# Design review: a helical minibinder against a Stentor ubiquitin-like domain-containing protein

The target, a ubiquitin-like domain-containing protein from Stentor coeruleus: MGSGCACQNSTENDASDRIRLHRQGNLTFYIHERLVSGKGCKKTPAWQTTMTKEEIDIKIKEFWDTRVEGNPMVWQVLQQACAEPEPEKAEDLVKAYNLTLNNGLLQQTYDERGYRYDLPPFVINLAVKYGETKIIARAPVQVKAENIELILRAAGLTDYKVNTKTNETVKNIKGKFLVHAKLQKDVRLFFNGRELKDDSLLGHCNVPNGVVIQVFIKP

The starting binder, 66 residues long: QSREELLRLFRLAVEFFYEFLRNLARRMREYARSGDFEKYRRLVRRLRQFVRHFRRIVRRYARRLQ

Modelled complex:
């Protein structure tokens, strides 16, 4: 381990205005009164990460999905408060459900039974710095245009055989189905229980030639 | 002052409660249609817990407005 611990070293300036760092995995939090993000009840330590913004969005979803202790309703209220852009409105919601804000901040709240709810800064505020998004250039990773046949199956309709190319998008295939079926509705395509995304190329979906694609027609 | 504020906060609580119920009912209908009865039953339990807690919230507002 080279100089990875240097950011936690006390070799920084000996002035009274020391910055303390708290590292938690790929997240680094700044513990300093002037290094804060957000306003009002949304104030948190400023923080940065080596993760991309997309990876952080997944981490936020996982946080809310795994909160099962205490009162489930309180977690729902807190999630909504974090989503509310205006700090005063967020505070009002928390207050309306009889929650107490420690030091007026969402980071730590208590319910009427005294149970403590802790929120990490990443569910409240954006990072001041994210890791770089890994750019996958579409031109170098192009799907060779090969012939492929698909069978589009929807409940109550005759199977629709479509001959196309593996460099076609899923969105285009949906369009061909809608024209064929004379429908003006949203549809979802599924293969092996996985939904195929509009912007994906067929060649990237690992769809074998001649396979049945399930079509769900939205009401 | 405090009566007007309590009524405002109660309205916010009711608005959030209705939005939560609407979203939960939609998810319950989806699971019922797909036959995922385990997830459906979990949402029913969550609904009961939320309603029970909301009733306690309502009673507290009623006391404070007395």
């Amino acid at each position: 381990m080279g100089s990875g611990c240097a950011c936690q070293n006390s070799t920084e300036n000996d002035a009274s205005d020391r910055i303390r760092l708290h590292r938690q995995g790929n997240l680094t939090f700044y513990i300093h009164e002037r290094l804060v993000s957000g306003k009002g009840c949304k104030k948190t330590p400023a923080w940065q990460t080596t993760m991309t913004k997309e990876e952080i969005d997944i981490k936020i979803k996982e946080f809310w999905d795994t909160r099962v202790e205490g009162n489930p309703m309180v977690w729902q209220v807190l999630q909504q408060a974090c989503a509310e852009p205006e700090p005063e409105k967020a505070e009002d919601l928390v207050k309306a459900y009889n929650l107490t804000l420690n030091n007026g901040l969402l980071q730590q709240t208590y319910d009427e039974r005294g149970y403590r709810y802790d929120l990490p800064p990443f569910v409240i505020n954006l990072a001041v710095k994210y890791g770089e998004t890994k750019i996958i250039a579409r031109a170098p990773v192009q799907v060779k245009a090969e012939n492929i046949e698909l069978i589009l199956r929807a409940a109550g309709l005759t199977d629709y055989k479509v001959n196309t190319k593996t460099n076609e998008t899923v969105k285009n295939i949906k369009g061909k189905f809608l024209v064929h079926a004379k429908l003006q509705k949203d549809v979802r395509l599924f293969f092996n229980g996985r939904e195929l995304k509009d912007d994906s190329l067929l060649g990237h979906c690992n769809v074998p030639n001649g396979v049945v694609i399930q079509v769900f027609i939205k009401p | 002052q405090s009566r007007e504020e309590l009524l405002r906060l109660f309205r916010l609580a009711v608005e959030f409660f209705y939005e939560f119920l609407r979203n939960l009912a939609r998810r319950m209908r989806e699971y019922a249609r797909s036959g995922d009865f385990e997830k459906y039953r979990r949402l029913v339990r969550r609904l009961r817990q939320f309603v029970r807690h909301f009733r306690r919230i309502v009673r507290r507002y009623a006391r404070r407005l007395q």

The site is a mostly helical patch of the target. One stretch supplies P72, M73, V74, Q76, V77 and Q80, and another supplies D92, L93, K95, A96 and Y97. The loop residues N71, N98, L99, E112 and R113 complete it. The binder meets this patch with two helices, using positions 5 to 20 of the first and 50 to 61 of the second.

All structures here are generated by a model, and every effect on binding is predicted from them rather than measured. Each mutant carries one edit and is compared with the reference, the leading design at that point, which is initially the starting binder.

## F16M

Binder F16, on the first helix, lies against the target's Q76, V77, Q80, L93 and Y97. This edit exchanges its ring for the flexible chain of methionine.

By the model, the mutant is less likely to bind, and the reference keeps F16. Methionine reaches V77, Q80, L93 and Y97 but not Q76. Both side chains are hydrophobic, so the difference is probably shape: a broad, rigid ring may fill the space between the target's helices more fully.

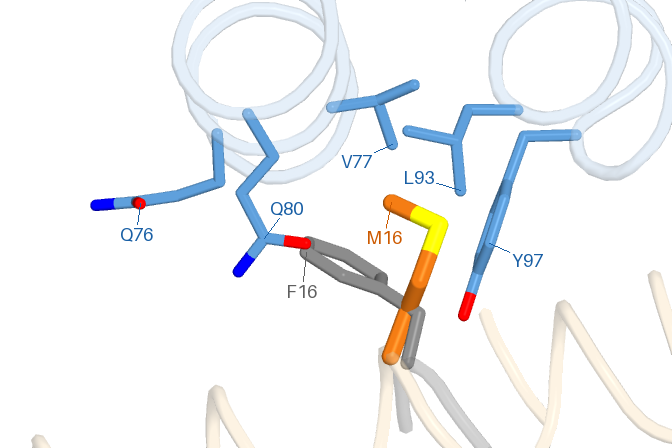
F16M beside target Q76, V77, Q80, L93 and Y97, with the old side chain in gray, the new one in orange and the target's residues in blue. In every panel, a dashed line is a polar contact in that particular model; some don't hold up in repeat predictions, and the text doesn't count them.

## F54H

On the binder's second helix, F54 rests against target Y97. Histidine offers a smaller, polar ring in its place.

The model finds this mutant far less likely to bind, so F54 stays. H54 makes a hydrogen bond to Y97, while binder F16 loses touch with Q76. A polar group gives up its bonds to water on entering an interface, and the new hydrogen bond probably cannot repay both that cost and the lost nonpolar contact.

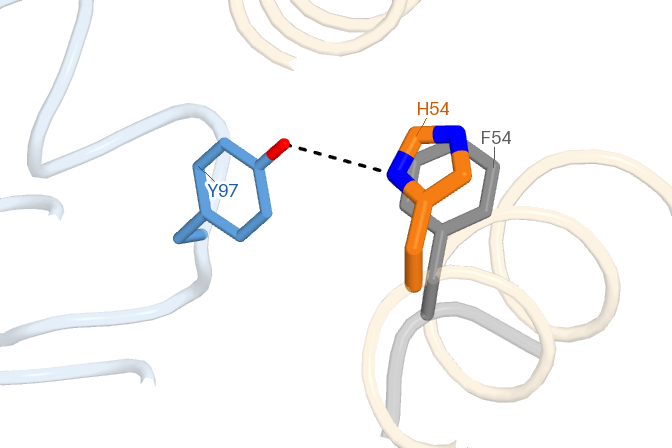
F54H shown with target Y97.

## F50I

Binder F50, a turn earlier on the same helix, touches target M73. The edit substitutes isoleucine, which is branched and aliphatic.

The predicted chance of binding is about the same, and the reference is unchanged. I50 holds on to M73 and also meets P72. These nonpolar partners apparently accept a hydrophobic neighbor without a ring.

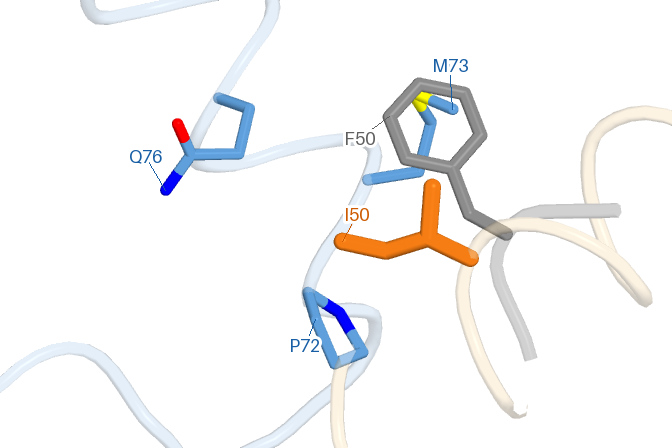
F50I with target P72, M73 and Q76.

## F50K

The same binder phenylalanine, next to target M73, now becomes a positively charged lysine.

Binding is far less likely by the model, and the edit is dropped. The mutant has no reliably predicted placement on the target, so its contacts cannot be read. Since isoleucine is tolerated, loss of the ring is an unlikely cause. More plausibly, a charge is unwelcome beside M73.

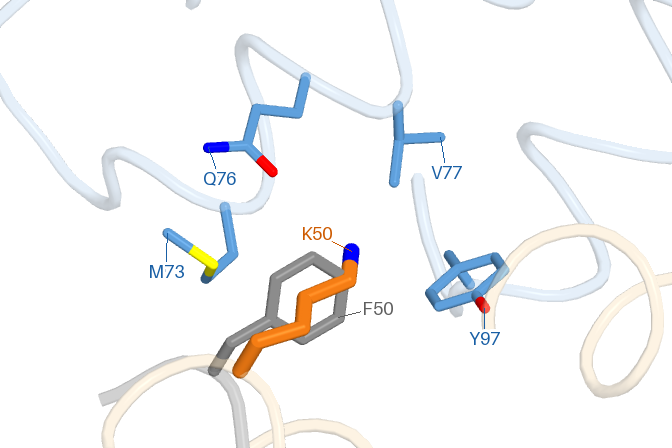
F50K with target M73, Q76, V77 and Y97.

## Y61M

Near the binder's C-terminus, Y61 leans on target A96 and donates a hydrogen bond to its backbone. Here it is changed to methionine.

This leaves the design much less likely to bind, according to the model, and Y61 is retained. M61 still touches A96 but has no hydroxyl to make the hydrogen bond. That bond may anchor the end of the helix, although the ring disappears in the same edit and could matter too.

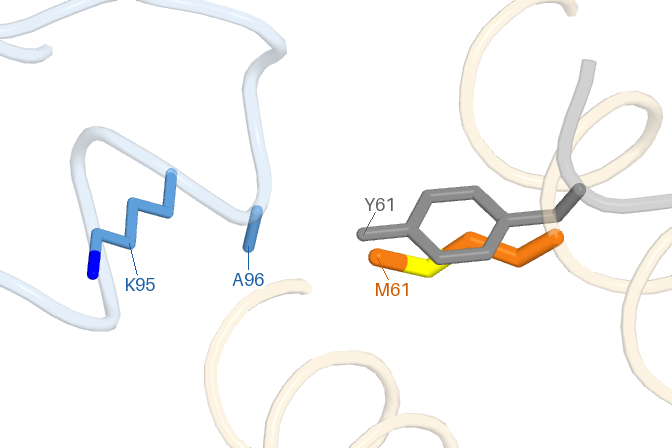
Y61M near target K95 and A96.

## F50W

Binder F50, whose starting partner is target M73, is enlarged to tryptophan.

The model rates the mutant about as likely to bind as the reference, which keeps F50. W50 contacts both M73 and Q76. Together with the isoleucine and lysine results, this suggests a roomy position where hydrophobic character matters more than size.

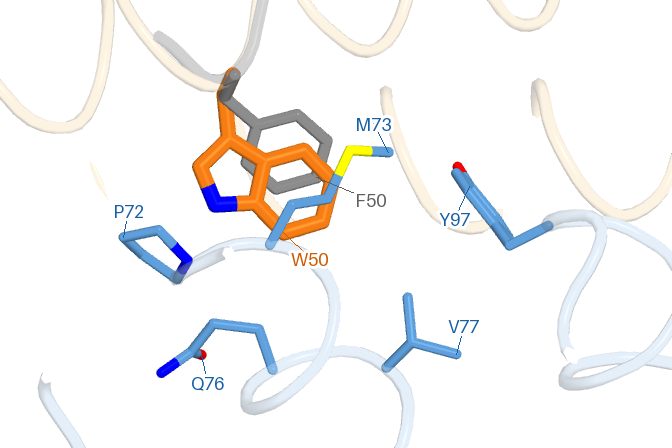
F50W among target P72, M73, Q76, V77 and Y97.

## A13N

Binder A13, on the first helix, sits against target Y97 and shares a backbone hydrogen bond with it. Asparagine puts a larger, polar side chain there.

The mutant is far less likely to bind in the model's estimate, so alanine remains. No dependable bound arrangement emerges. The backbone bond implies a close approach to Y97, which may leave no room for an amide, though polarity could also contribute.

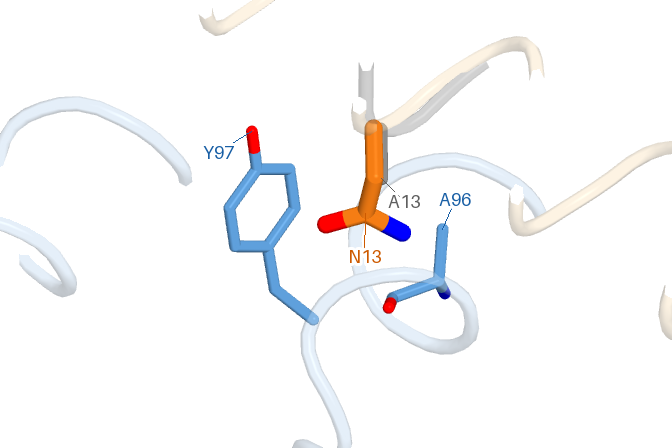
A13N laid onto the earlier design's pose, with target A96 and Y97.

## L9H

Binder L9 lies across target D92 and A96. The edit replaces it with histidine.

By the model, binding becomes less likely, and the edit is not kept. H9 preserves both contacts and adds a hydrogen bond to D92, so the contacts alone do not explain the decline. Leucine may suit the methyl group of A96 better, and it also favors a helix more than histidine does.

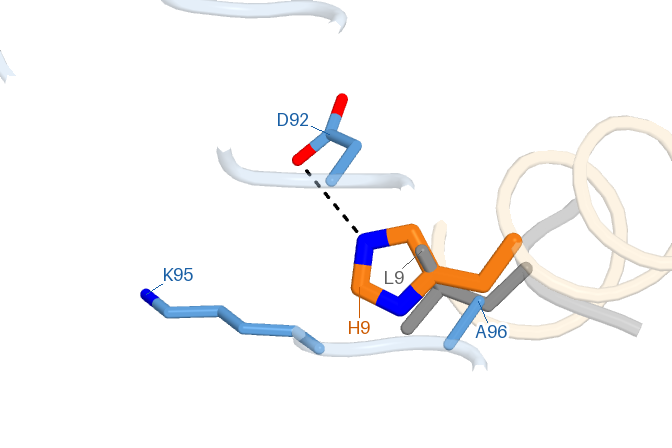
L9H with target D92, K95 and A96.

## F54L

Binder F54, in contact with target Y97, is changed to leucine, which is hydrophobic but smaller.

The model makes this mutant less likely to bind, and the reference stands. L54 only grazes M73 and Y97. Its setback is milder than that of histidine, which suggests that the position needs both nonpolar character and the reach of phenylalanine.

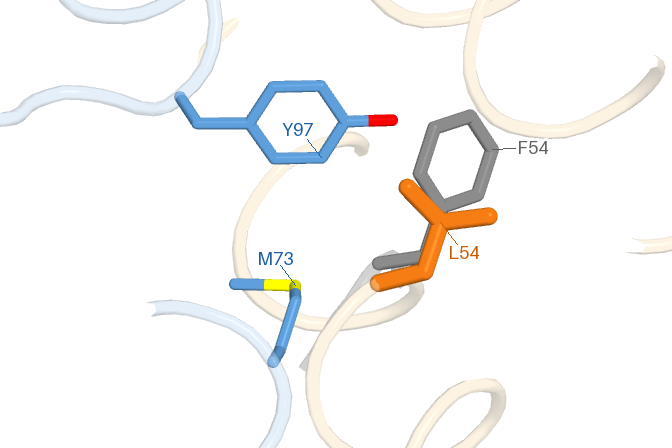
F54L with target M73 and Y97.

## Y61E

Glutamate takes the place of binder Y61, the residue that touches target A96 and hydrogen-bonds to its backbone.

The predicted likelihood of binding falls sharply, and tyrosine stays. The model cannot settle on a convincing complex. A charged glutamate cannot donate a hydrogen bond to a backbone carbonyl. Like methionine, it lacks both the hydroxyl and the ring, a plausible common cause for the two results.

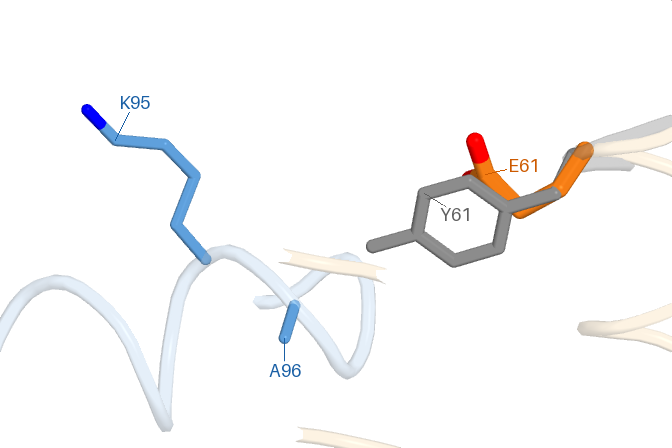
Y61E laid onto the earlier design's pose, with target K95 and A96.

## A13L

Binder A13, with its contact and backbone hydrogen bond to target Y97, is replaced by leucine, adding bulk without polarity.

By the model this mutant is much less likely to bind, and it is set aside. Its position on the target is too uncertain to assign contacts. With polar and nonpolar replacements faring alike, crowding against Y97 is the simplest explanation.

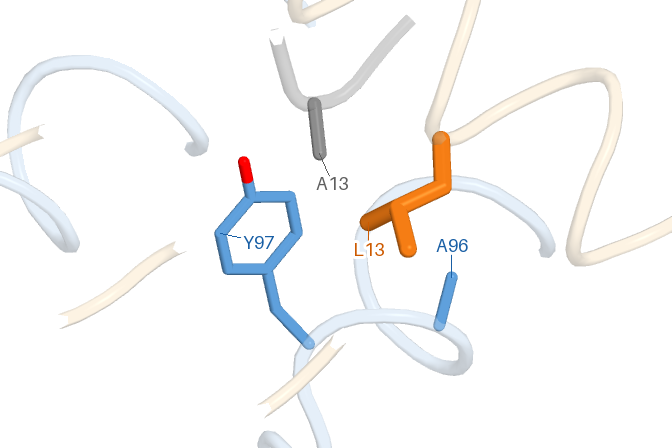
A13L with target A96 and Y97.

## R60Y

Binder R60, late in the second helix, forms a salt bridge with target E112. The edit installs an uncharged tyrosine.

The mutant is more likely to bind, by the model, and becomes the reference. The salt bridge from this position is gone, and Y60 lies against N98. Binder A13 also gains contact with A96. An exposed salt bridge often contributes little because water competes for both charges, so a ring resting on the loop may be worth more and may seat the binder a little closer.

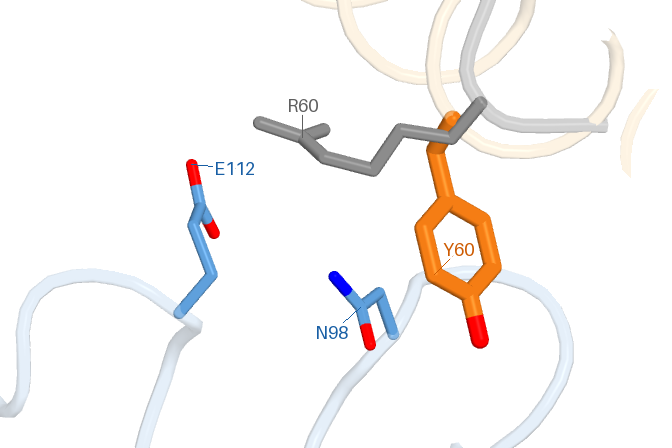
R60Y with target N98 and E112.

## H53Y

Binder H53 touches target N71 and M73 and hydrogen-bonds to N71. It is changed to tyrosine in the reference that carries Y60.

The model judges binding more likely, so the new reference has both Y53 and Y60. Y53 remains against N71 and M73, extends to V74 and Y97, and trades the N71 hydrogen bond for one to the backbone of Y97. The longer side chain probably helps by bridging the two stretches of the site, with its ring covering nonpolar surface and its hydroxyl finding a partner.

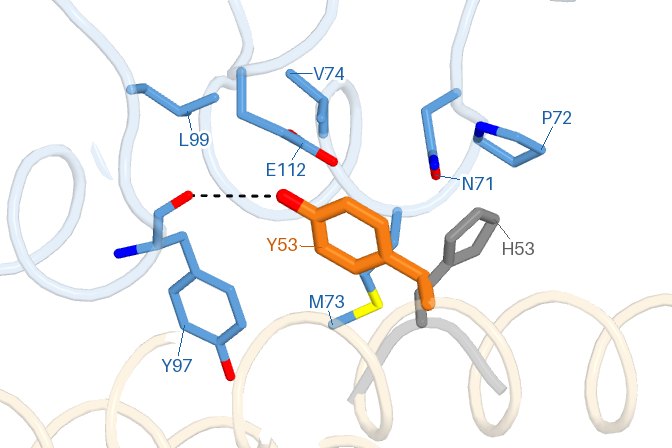
H53Y among target N71, P72, M73, V74, Y97, L99 and E112.

## Y53Q

Binder Y53 contacts target N71, M73, V74 and Y97 and bonds to the Y97 backbone. This edit makes it a glutamine, which is polar and flexible.

Compared with the reference, the mutant is predicted to be less likely to bind, and Y53 is kept. Q53 behaves much like the original histidine, touching N71 and M73 and hydrogen-bonding to N71. Binder L9 also loses contact with D92. Neither histidine nor glutamine reaches V74 or Y97, which supports the idea that tyrosine's advantage lies there.

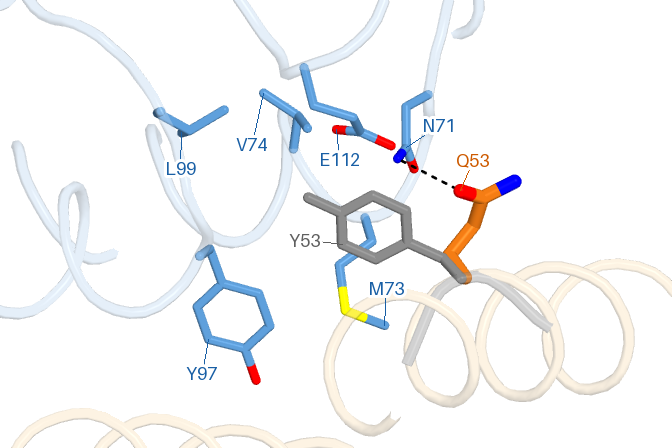
Y53Q among target N71, M73, V74, Y97, L99 and E112.

## A32R

Binder A32, far along the first helix, has no consistent contact with the target. The edit introduces a long, positive arginine.

The model sees essentially no change in how likely the design is to bind, and A32 stays. R32 makes no lasting contact either, as expected for a position away from the interface.

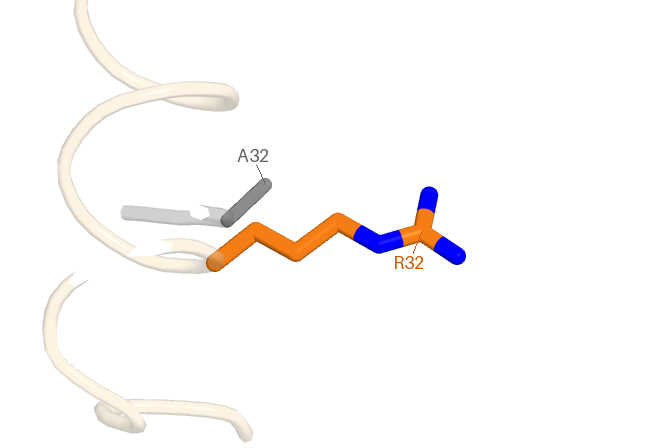
A32R, with no target residue close enough to be drawn.

## The final design

The best design overall carries R60Y and H53Y: QSREELLRLFRLAVEFFYEFLRNLARRMREYARSGDFEKYRRLVRRLRQFVRYFRRIVRYYARRLQ

By the model, it is far more likely to bind than the starting binder, and its interface is predicted with confidence. Target E112 has a salt bridge here too, now with binder R56, which also sits near the like charge of target R113. Binder F16, F17 and F20 all touch M73. F16 no longer meets Q76, so that particular contact seems dispensable.

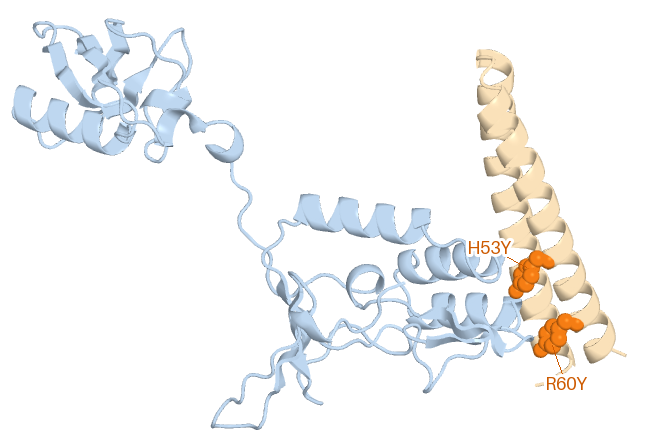
The whole final complex, with the target in pale blue, the binder in pale orange and the side chains that differ from the start as orange spheres.

## What this target wants

The predictions favor a largely aromatic binder face gathered around target Y97, A96 and M73. Phenylalanine is preferred at binder positions 16 and 54, where it appears to supply nonpolar bulk against Y97. Tyrosine is favored at 53 and 61, where it combines ring contact with a hydrogen bond to the target backbone at Y97 and A96 respectively. At 60, tyrosine against N98 is preferred to arginine paired with E112.

Position 13 appears to need a small side chain such as alanine, and position 9 does better with leucine than histidine. Position 50 accepts phenylalanine, isoleucine or tryptophan about equally. Binder E5, R8 and L12, all near target D92, remain untested.

The predictions argue against added bulk at 13, lysine at 50, and replacing the rings at 16, 53, 54 or 61 with the smaller or more flexible side chains tried. They also discourage trading hydrophobic residues for histidine at 9 or 54, even when the trade adds a hydrogen bond.